Substitutions in a minibinder against the DsbD N-terminal domain

The starting design is a 68-residue minibinder modelled on a thiol:disulfide interchange protein DsbD N-terminal domain-containing protein from Actinomadura. All structures and outcomes here are model predictions, untested by experiment.

Target sequence: MTIAVLASVVDVTFRPTRPGFHIYGLDLPPGGLGIPTRVDVRAGLEATGAPSASEPVQWLALPSLGARLPVYPDGPVTISLPVRRTDRTVEVVVSYGACSRTVCLTPVIDRVTKVRIPA

Starting binder: NRLIIVIVPLSELRRAKRRAANFLKDRKDVKVVFAIYSDKKPNEFVHYLAKYDKKNNKISLERLPGFF

Predicted complex (target, then binder):
Amino acid sequence: MTIAVLASVVDVTFRPTRPGFHIYGLDLPPGGLGIPTRVDVRAGLEATGAPSASEPVQWLALPSLGARLPVYPDGPVTISLPVRRTDRTVEVVVSYGACSRTVCLTPVIDRVTKVRIPA
Amino acid sequence: NRLIIVIVPLSELRRAKRRAANFLKDRKDVKVVFAIYSDKKPNEFVHYLAKYDKKNNKISLERLPGFF
Repeated sequence: MTIAVLASVVDVTFRPTRPGFHIYGLDLPPGGLGIPTRVDVRAGLEATGAPSASEPVQWLALPSLGARLPVYPDGPVTISLPVRRTDRTVEVVVSYGACSRTVCLTPVIDRVTKVRIPA
Repeated sequence: NRLIIVIVPLSELRRAKRRAANFLKDRKDVKVVFAIYSDKKPNEFVHYLAKYDKKNNKISLERLPGFF
């Protein structure tokens, strides 16, 4: 995961470190299945719009649960959040869950990254 | 459908299956999923649907694709 704080957008790029791993879409069906991928800001930035993704979701079927979940499959995906910067030190907050066909890693919930922007 | 996800260390699987059987024997609107980990890989979870076998009063496990 890499974070770029640009003039009017924060880009968070997720790259799988293991083959076959995916993360989930920004909006998940109700029912508590999956960990939605979230990019938020906490300090030094204000969000000015909704996040968007560089790739479309694909749908993971869970027929035994009567559900399907949107995923970003194995490959990089960038989540872009439009922002206005109000300070030189900013905080970006990220949540995601990473799973393969067979295993899930411990979810990342509200990981804060502090970034100092040069003047 | 209601969904309950239970985090289960592999060493406790027999106890978890017994508890799930007792919980599910008179409930049909609830699904229980085990997220199983081992001490060797405690940050990796394998998901199983815990299916209640009413005839034998036992839990069988169906492996699921990963989700959290």

Binder N43 and F45 form backbone hydrogen bonds with target T106 and C104, and binder E44 makes a salt bridge with target R18. The binder's tail, P65 to F68, lies against target Y24, L33, L62, L65, R101, C104 and P107. Each candidate is made from the template, the best design so far, and compared with it.

1. L49V shortens a strand residue that grazes target S64 and L65, and F68W enlarges the terminal ring resting on target C104 and P107. The pair is predicted to be inconsequential for binding. V49 has no steady contact, while W68 adds packing on target I35, G97, C99 and L105 and several hydrogen bonds. Losses at binder K31 and G66 may offset this. The template is unchanged.

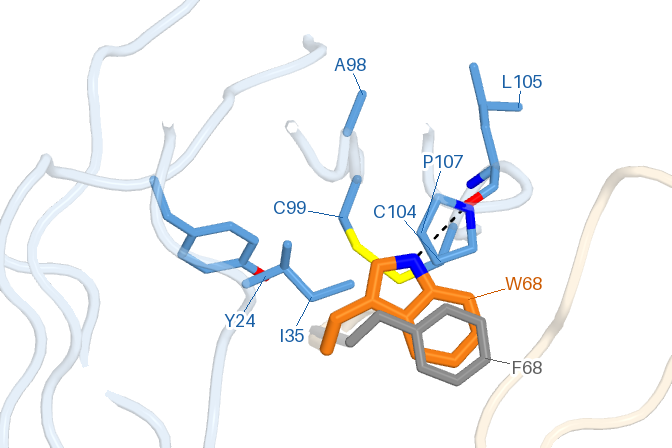
F68W, with the old side chain gray, the new one orange, and target residues including I35, C99, C104 and P107 blue. Throughout, dashed lines are the polar contacts of just the one model drawn; the text follows the consensus of the predictions, so the two can differ.

2. F45W alters the strand residue that bonds to the backbone of target C104 and packs on T106. Predicted binding remains comparable. W45 keeps the backbone bond, packs on target C104 and hydrogen-bonds to T106, so a larger ring seems to fit. F45 stays.

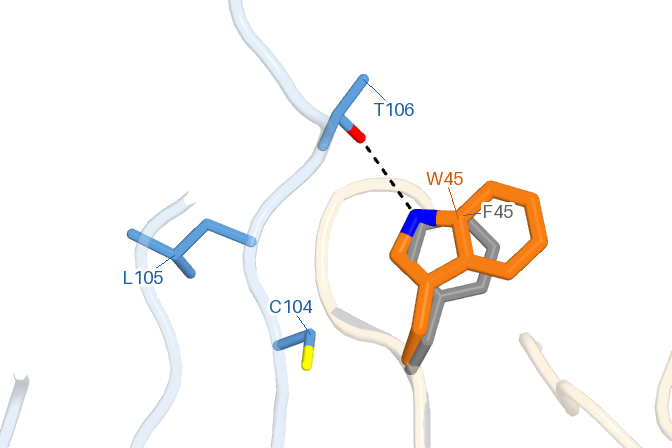
F45W beside target C104, L105 and T106.

3. R63M replaces an arginine lying on target T102, and G66L adds a side chain where the backbone bonds to target Y24 and R101. In this double mutant, modelled binding is preserved. M63 only brushes target T102, while L66 keeps both bonds and packs on target H22, L60 and R101. Binder P65 and F67 lose target L62, perhaps cancelling the gain. Neither substitution is kept.

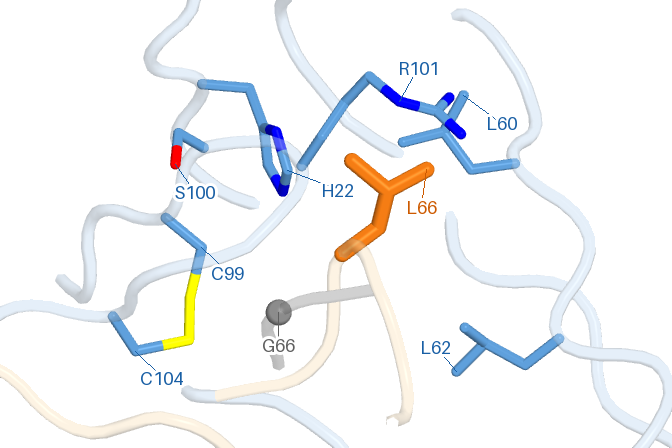
G66L with target H22, L60, L62 and R101.

4. L3I reshapes a residue touching target L33, and E44N neutralizes one that pairs with target R18 and packs on L105. Together they are predicted to be neutral for binding. I3 additionally reaches target L65, and N44 trades its old contacts for target V103. The salt bridge appears dispensable, at least alongside I3. The template stands.

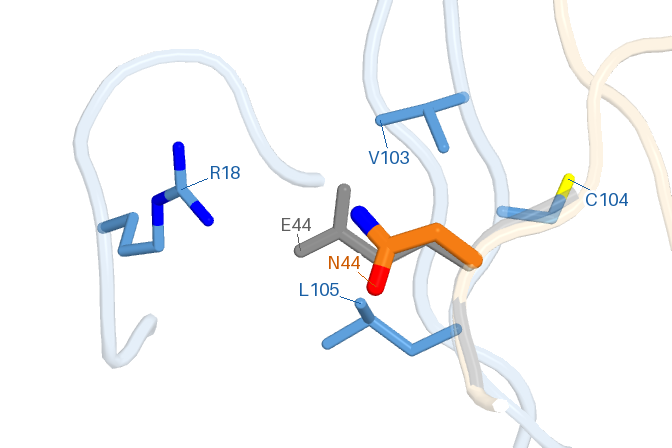
E44N near target R18, V103 and L105.

5. N1Q changes a residue with no steady target contact, and P65Q replaces a loop proline packed on target L62. The pair is expected to strengthen the complex. Q1 still makes no lasting contact, while Q65 lies against target R101. Removing proline's constraint may help the tail settle, although neither change is tried alone. This candidate becomes the template.

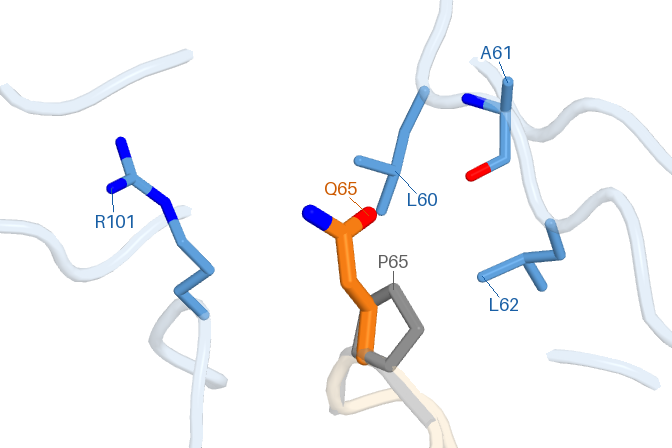
P65Q with target L60, A61, L62 and R101.

6. F45L removes a ring that now packs on both target L105 and T106. For binding, this is predicted to be harmful. L45 keeps the backbone bond but packs only on target C104, and binder N43, G66 and F67 each lose a contact. Leucine probably covers this stretch less well than phenylalanine or tryptophan. F45 is retained.

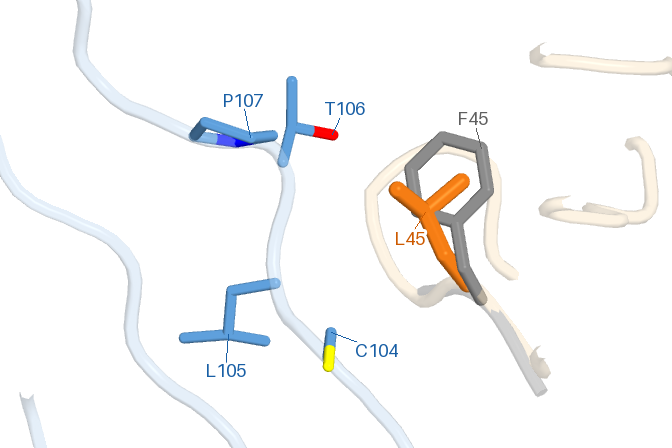
F45L beside target C104 to P107.

7. H47F exchanges the strand histidine on target C104 for a nonpolar ring. Modelled binding deteriorates. F47 still touches target C104, but binder G66 loses its bond to target Y24 and binder F68 leaves target P107. Histidine's smaller, polar ring may accommodate the tail better. H47 stays.

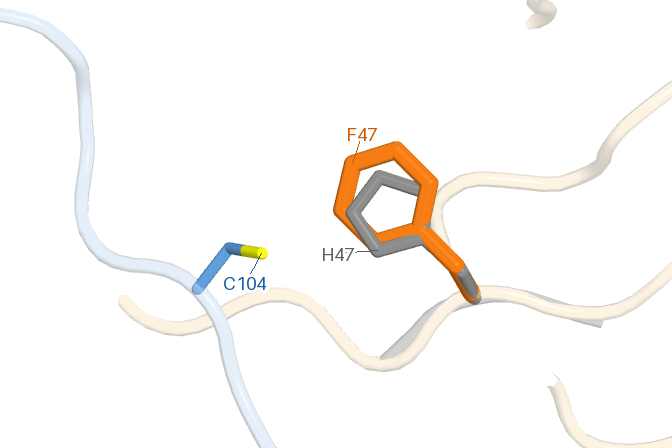
H47F against target C104.

8. L3I, at the contact with target L33, is combined with F67I, where the ring packs on target L33, L62 and L65. Predicted binding is preserved. I67 gives up target L33 but keeps the other two leucines and bonds to the backbone of target G34, while I3 covers target L33 and L65. An aliphatic side chain apparently suffices here. The template is unchanged.

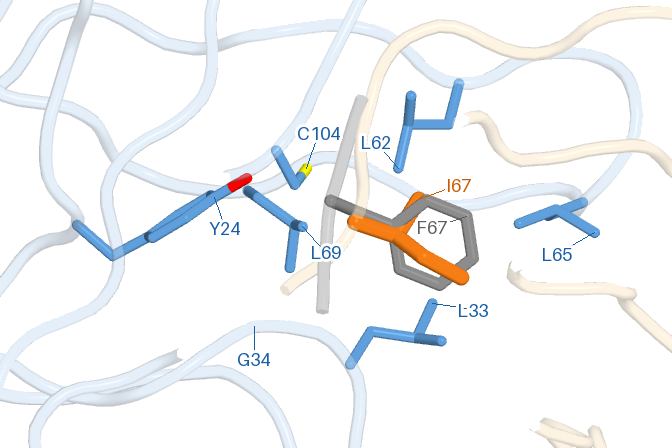
F67I with target L33, G34, L62 and L65.

9. R63Y replaces an arginine that hydrogen-bonds to the backbone of target T102. It is predicted to be detrimental to binding. Y63 packs on target T102 instead, and the tail loses its contacts with target Y24 and P107. Since methionine was tolerated in candidate 3, the stiff ring may matter more than the missing bond. R63 stays.

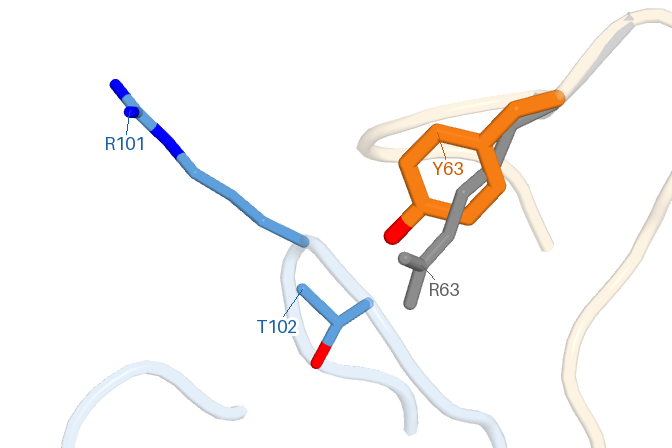
R63Y next to target R101 and T102.

10. H47D and L64E introduce acids where the binder packs on target C104 and skims target S64, L65 and R101. The pair is expected to weaken the complex greatly. No reliable pose emerges, so new contacts cannot be assigned. Burying charge near nonpolar groups could be costly, but either substitution might be responsible. Both are dropped.

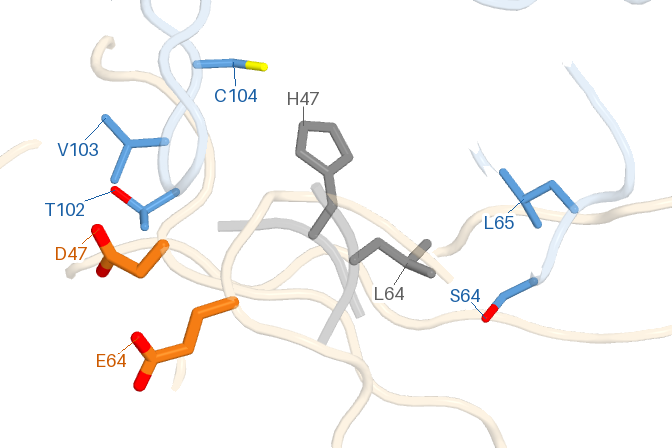
L64E and H47D laid onto the template's pose, with target S64, L65 and C104.

11. L64I moves the branch point of the loop residue that skims target S64, L65 and R101. For binding, it is predicted to be beneficial. I64 only lightly touches target S64 and L65, so the contacts do not explain the gain. Branching near the backbone might steady the tail. I64 joins the template.

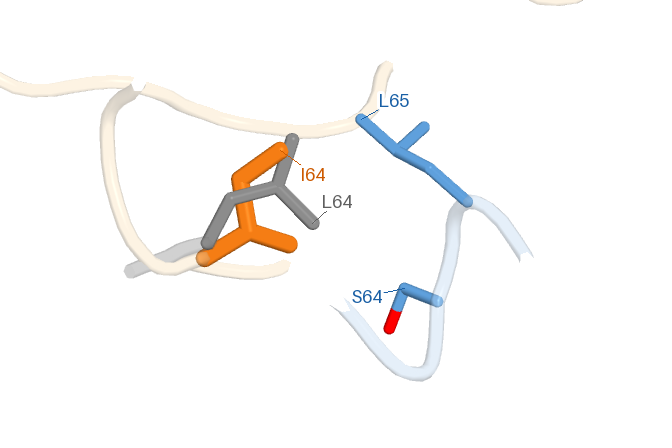
L64I near target S64 and L65.

12. F45L is applied to the new template, where the ring still covers target L105 and T106. Computed binding deteriorates sharply. L45 retains only its backbone bond with target C104. As in candidate 6, that bond seems insufficient without the aromatic packing. F45 is kept.

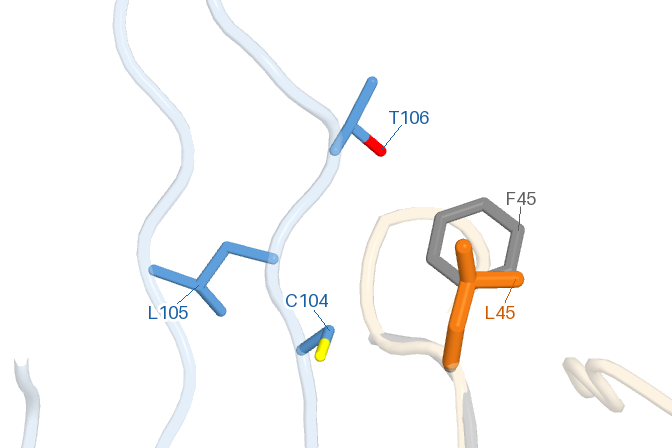
F45L with target C104, L105 and T106.

13. V33I lengthens a binder strand residue just reaching target L65, and H47Y enlarges the ring on target C104. In this mutant, predicted binding is greatly diminished. I33 packs on target L65 and Y47 still meets target C104, so the contacts show no clear cause. Candidate 7 casts suspicion on the larger ring, without clearing V33I. Neither is adopted.

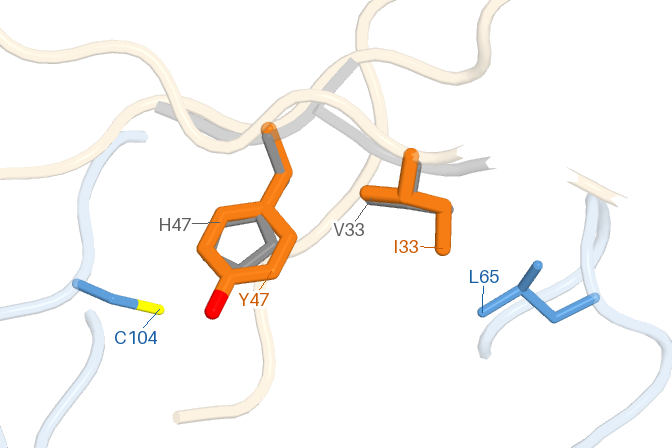
H47Y and V33I with target C104 and L65.

14. I7T changes a strand residue without steady target contact, and R63K changes the one bonded to the backbone of target T102. They are predicted to be neutral for binding. T7 stays clear of the target and K63 merely grazes target T102, again suggesting that a flexible side chain can do without the bond. The template stands.

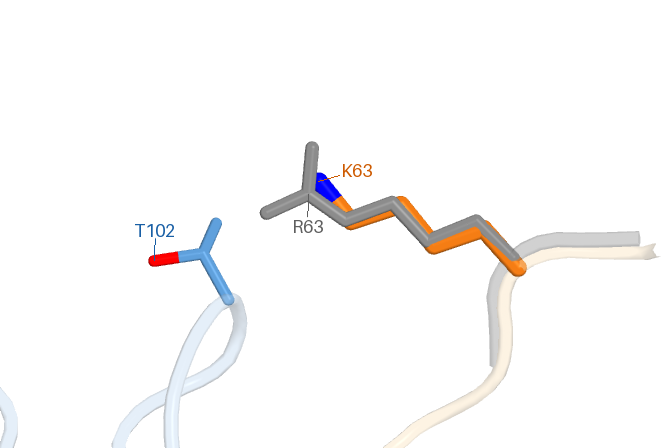
R63K beside target T102.

15. R63K, at the bond to target T102, is paired with F67R, where the residue packs on target L33, L62 and L65 and bonds to the G34 backbone. The pair is expected to leave binding about unchanged. The pose shifts, however: R67 bonds to the backbone of target A61 and sits near the like-charged target R101, while K63 packs on target T102. New packing by binder I5, E44 and F68 may compensate for contacts lost at binder positions 65 and 67. Neither change is kept.

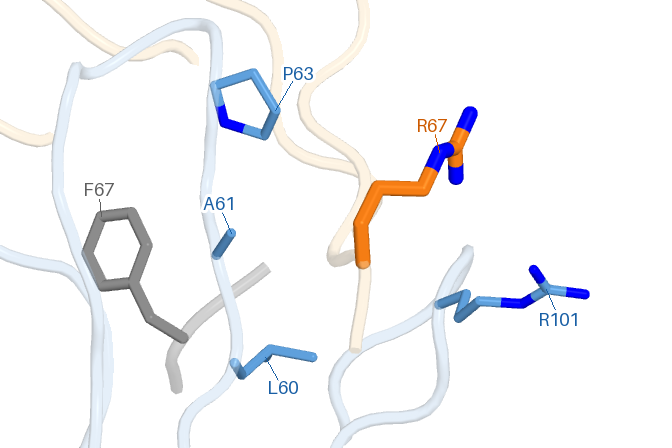
F67R, with the old binder laid onto the new pose, near target L60, A61, P63 and R101.

16. E44K reverses the charge paired with target R18, and L49V shortens a residue grazing target S64. For binding, the pair is predicted to be very harmful. K44 sits close to target R18, while V49 only brushes target S64 and L65. Repulsion is the likelier cause, since L49V and an uncharged residue 44 were each tolerated in earlier pairs. Both are discarded.

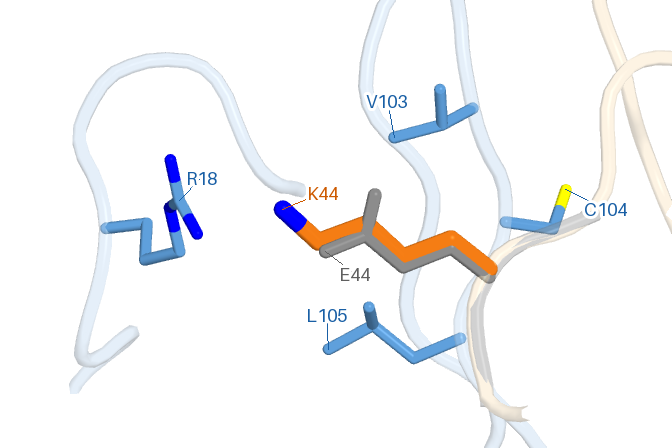
E44K with target R18, V103 and L105.

17. F45Y adds a hydroxyl to the ring on target L105 and T106. Q65L replaces a glutamine that now packs on target L60 and L62 and bonds to the S100 backbone. Modelled binding deteriorates markedly. Y45 loses target L105, binder L65 exchanges the glutamine's contacts for target R101, and binder F67 loses its bond to target G34. Either substitution could account for the decline. The template is unchanged.

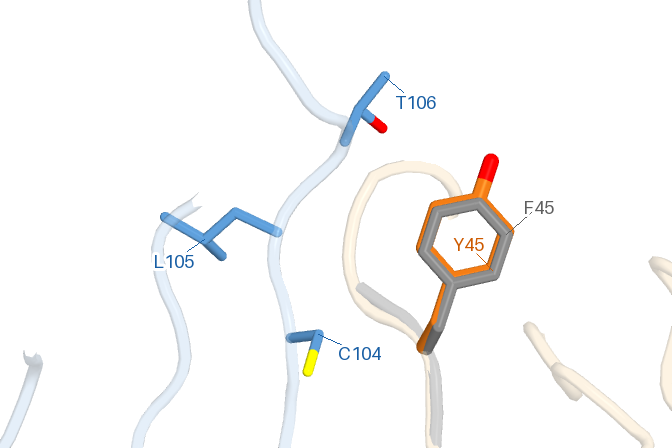
F45Y beside target C104, L105 and T106.

18. L3K puts a charge on a residue now packed on target L33 and L65. Predicted binding is preserved. K3 touches both target leucines, presumably through the hydrocarbon part of its side chain. L3 stays.

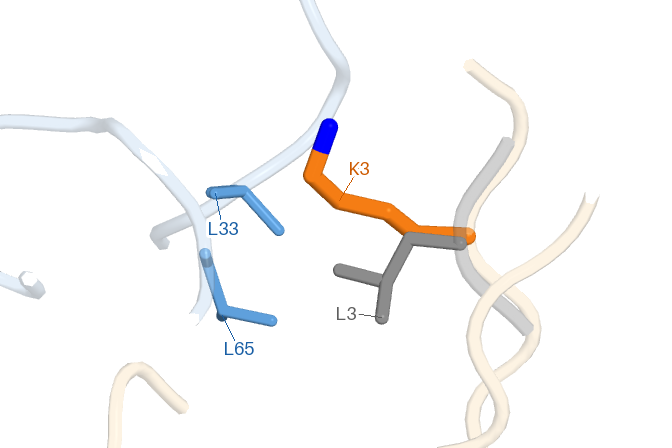
L3K with target L33 and L65.

19. L3I, at the contact with target L33 and L65, is combined with F68M, where the terminal ring rests on target P107. The pair is predicted to be beneficial for binding. Both residues keep their partners, and binder V33 gains packing on target L65. Flexible methionine may fit better, as earlier pairs containing L3I were neutral, but no candidate isolates it. Both substitutions enter the template.

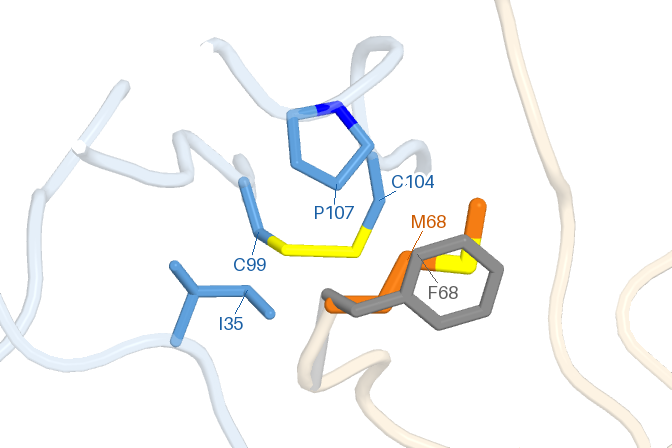
F68M with target I35, C99, C104 and P107.

Candidate 19 is the best design overall. It carries N1Q, L3I, L64I, P65Q and F68M, has a confidently modelled interface, and is predicted to bind far better than the start.

Final binder: QRIIIVIVPLSELRRAKRRAANFLKDRKDVKVVFAIYSDKKPNEFVHYLAKYDKKNNKISLERIQGFM

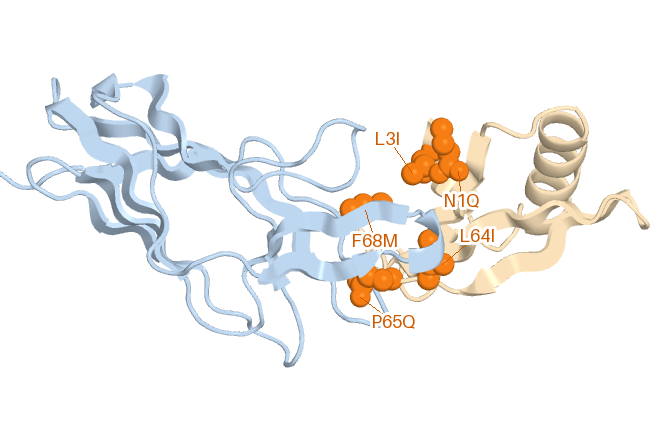
The final complex, with the target pale blue, the binder pale orange, and side chains that differ from the start as orange spheres.

The predictions favor a binder that pairs its backbone with target C104 and T106 through positions 45 and 43. Position 45 prefers phenylalanine, with tryptophan tolerated, and position 47 prefers histidine against target C104. Position 44 suits an acid facing target R18, though asparagine is accepted. A flexible side chain suits position 63, beside target T102.

The target's L33, L62 and L65 patch takes hydrocarbon packing from binder positions 3, 33, 64 and 67, with isoleucine favored at 64 and more latitude at 3 and 67. In the tail, the best model has Q65 bonded to the backbone of target S100, G66 bonded to target Y24, and M68 on target P107. The predictions argue against leucine at 45, six-membered rings at 47 or 63, a positive charge at 44, and acids at 47 and 64 together.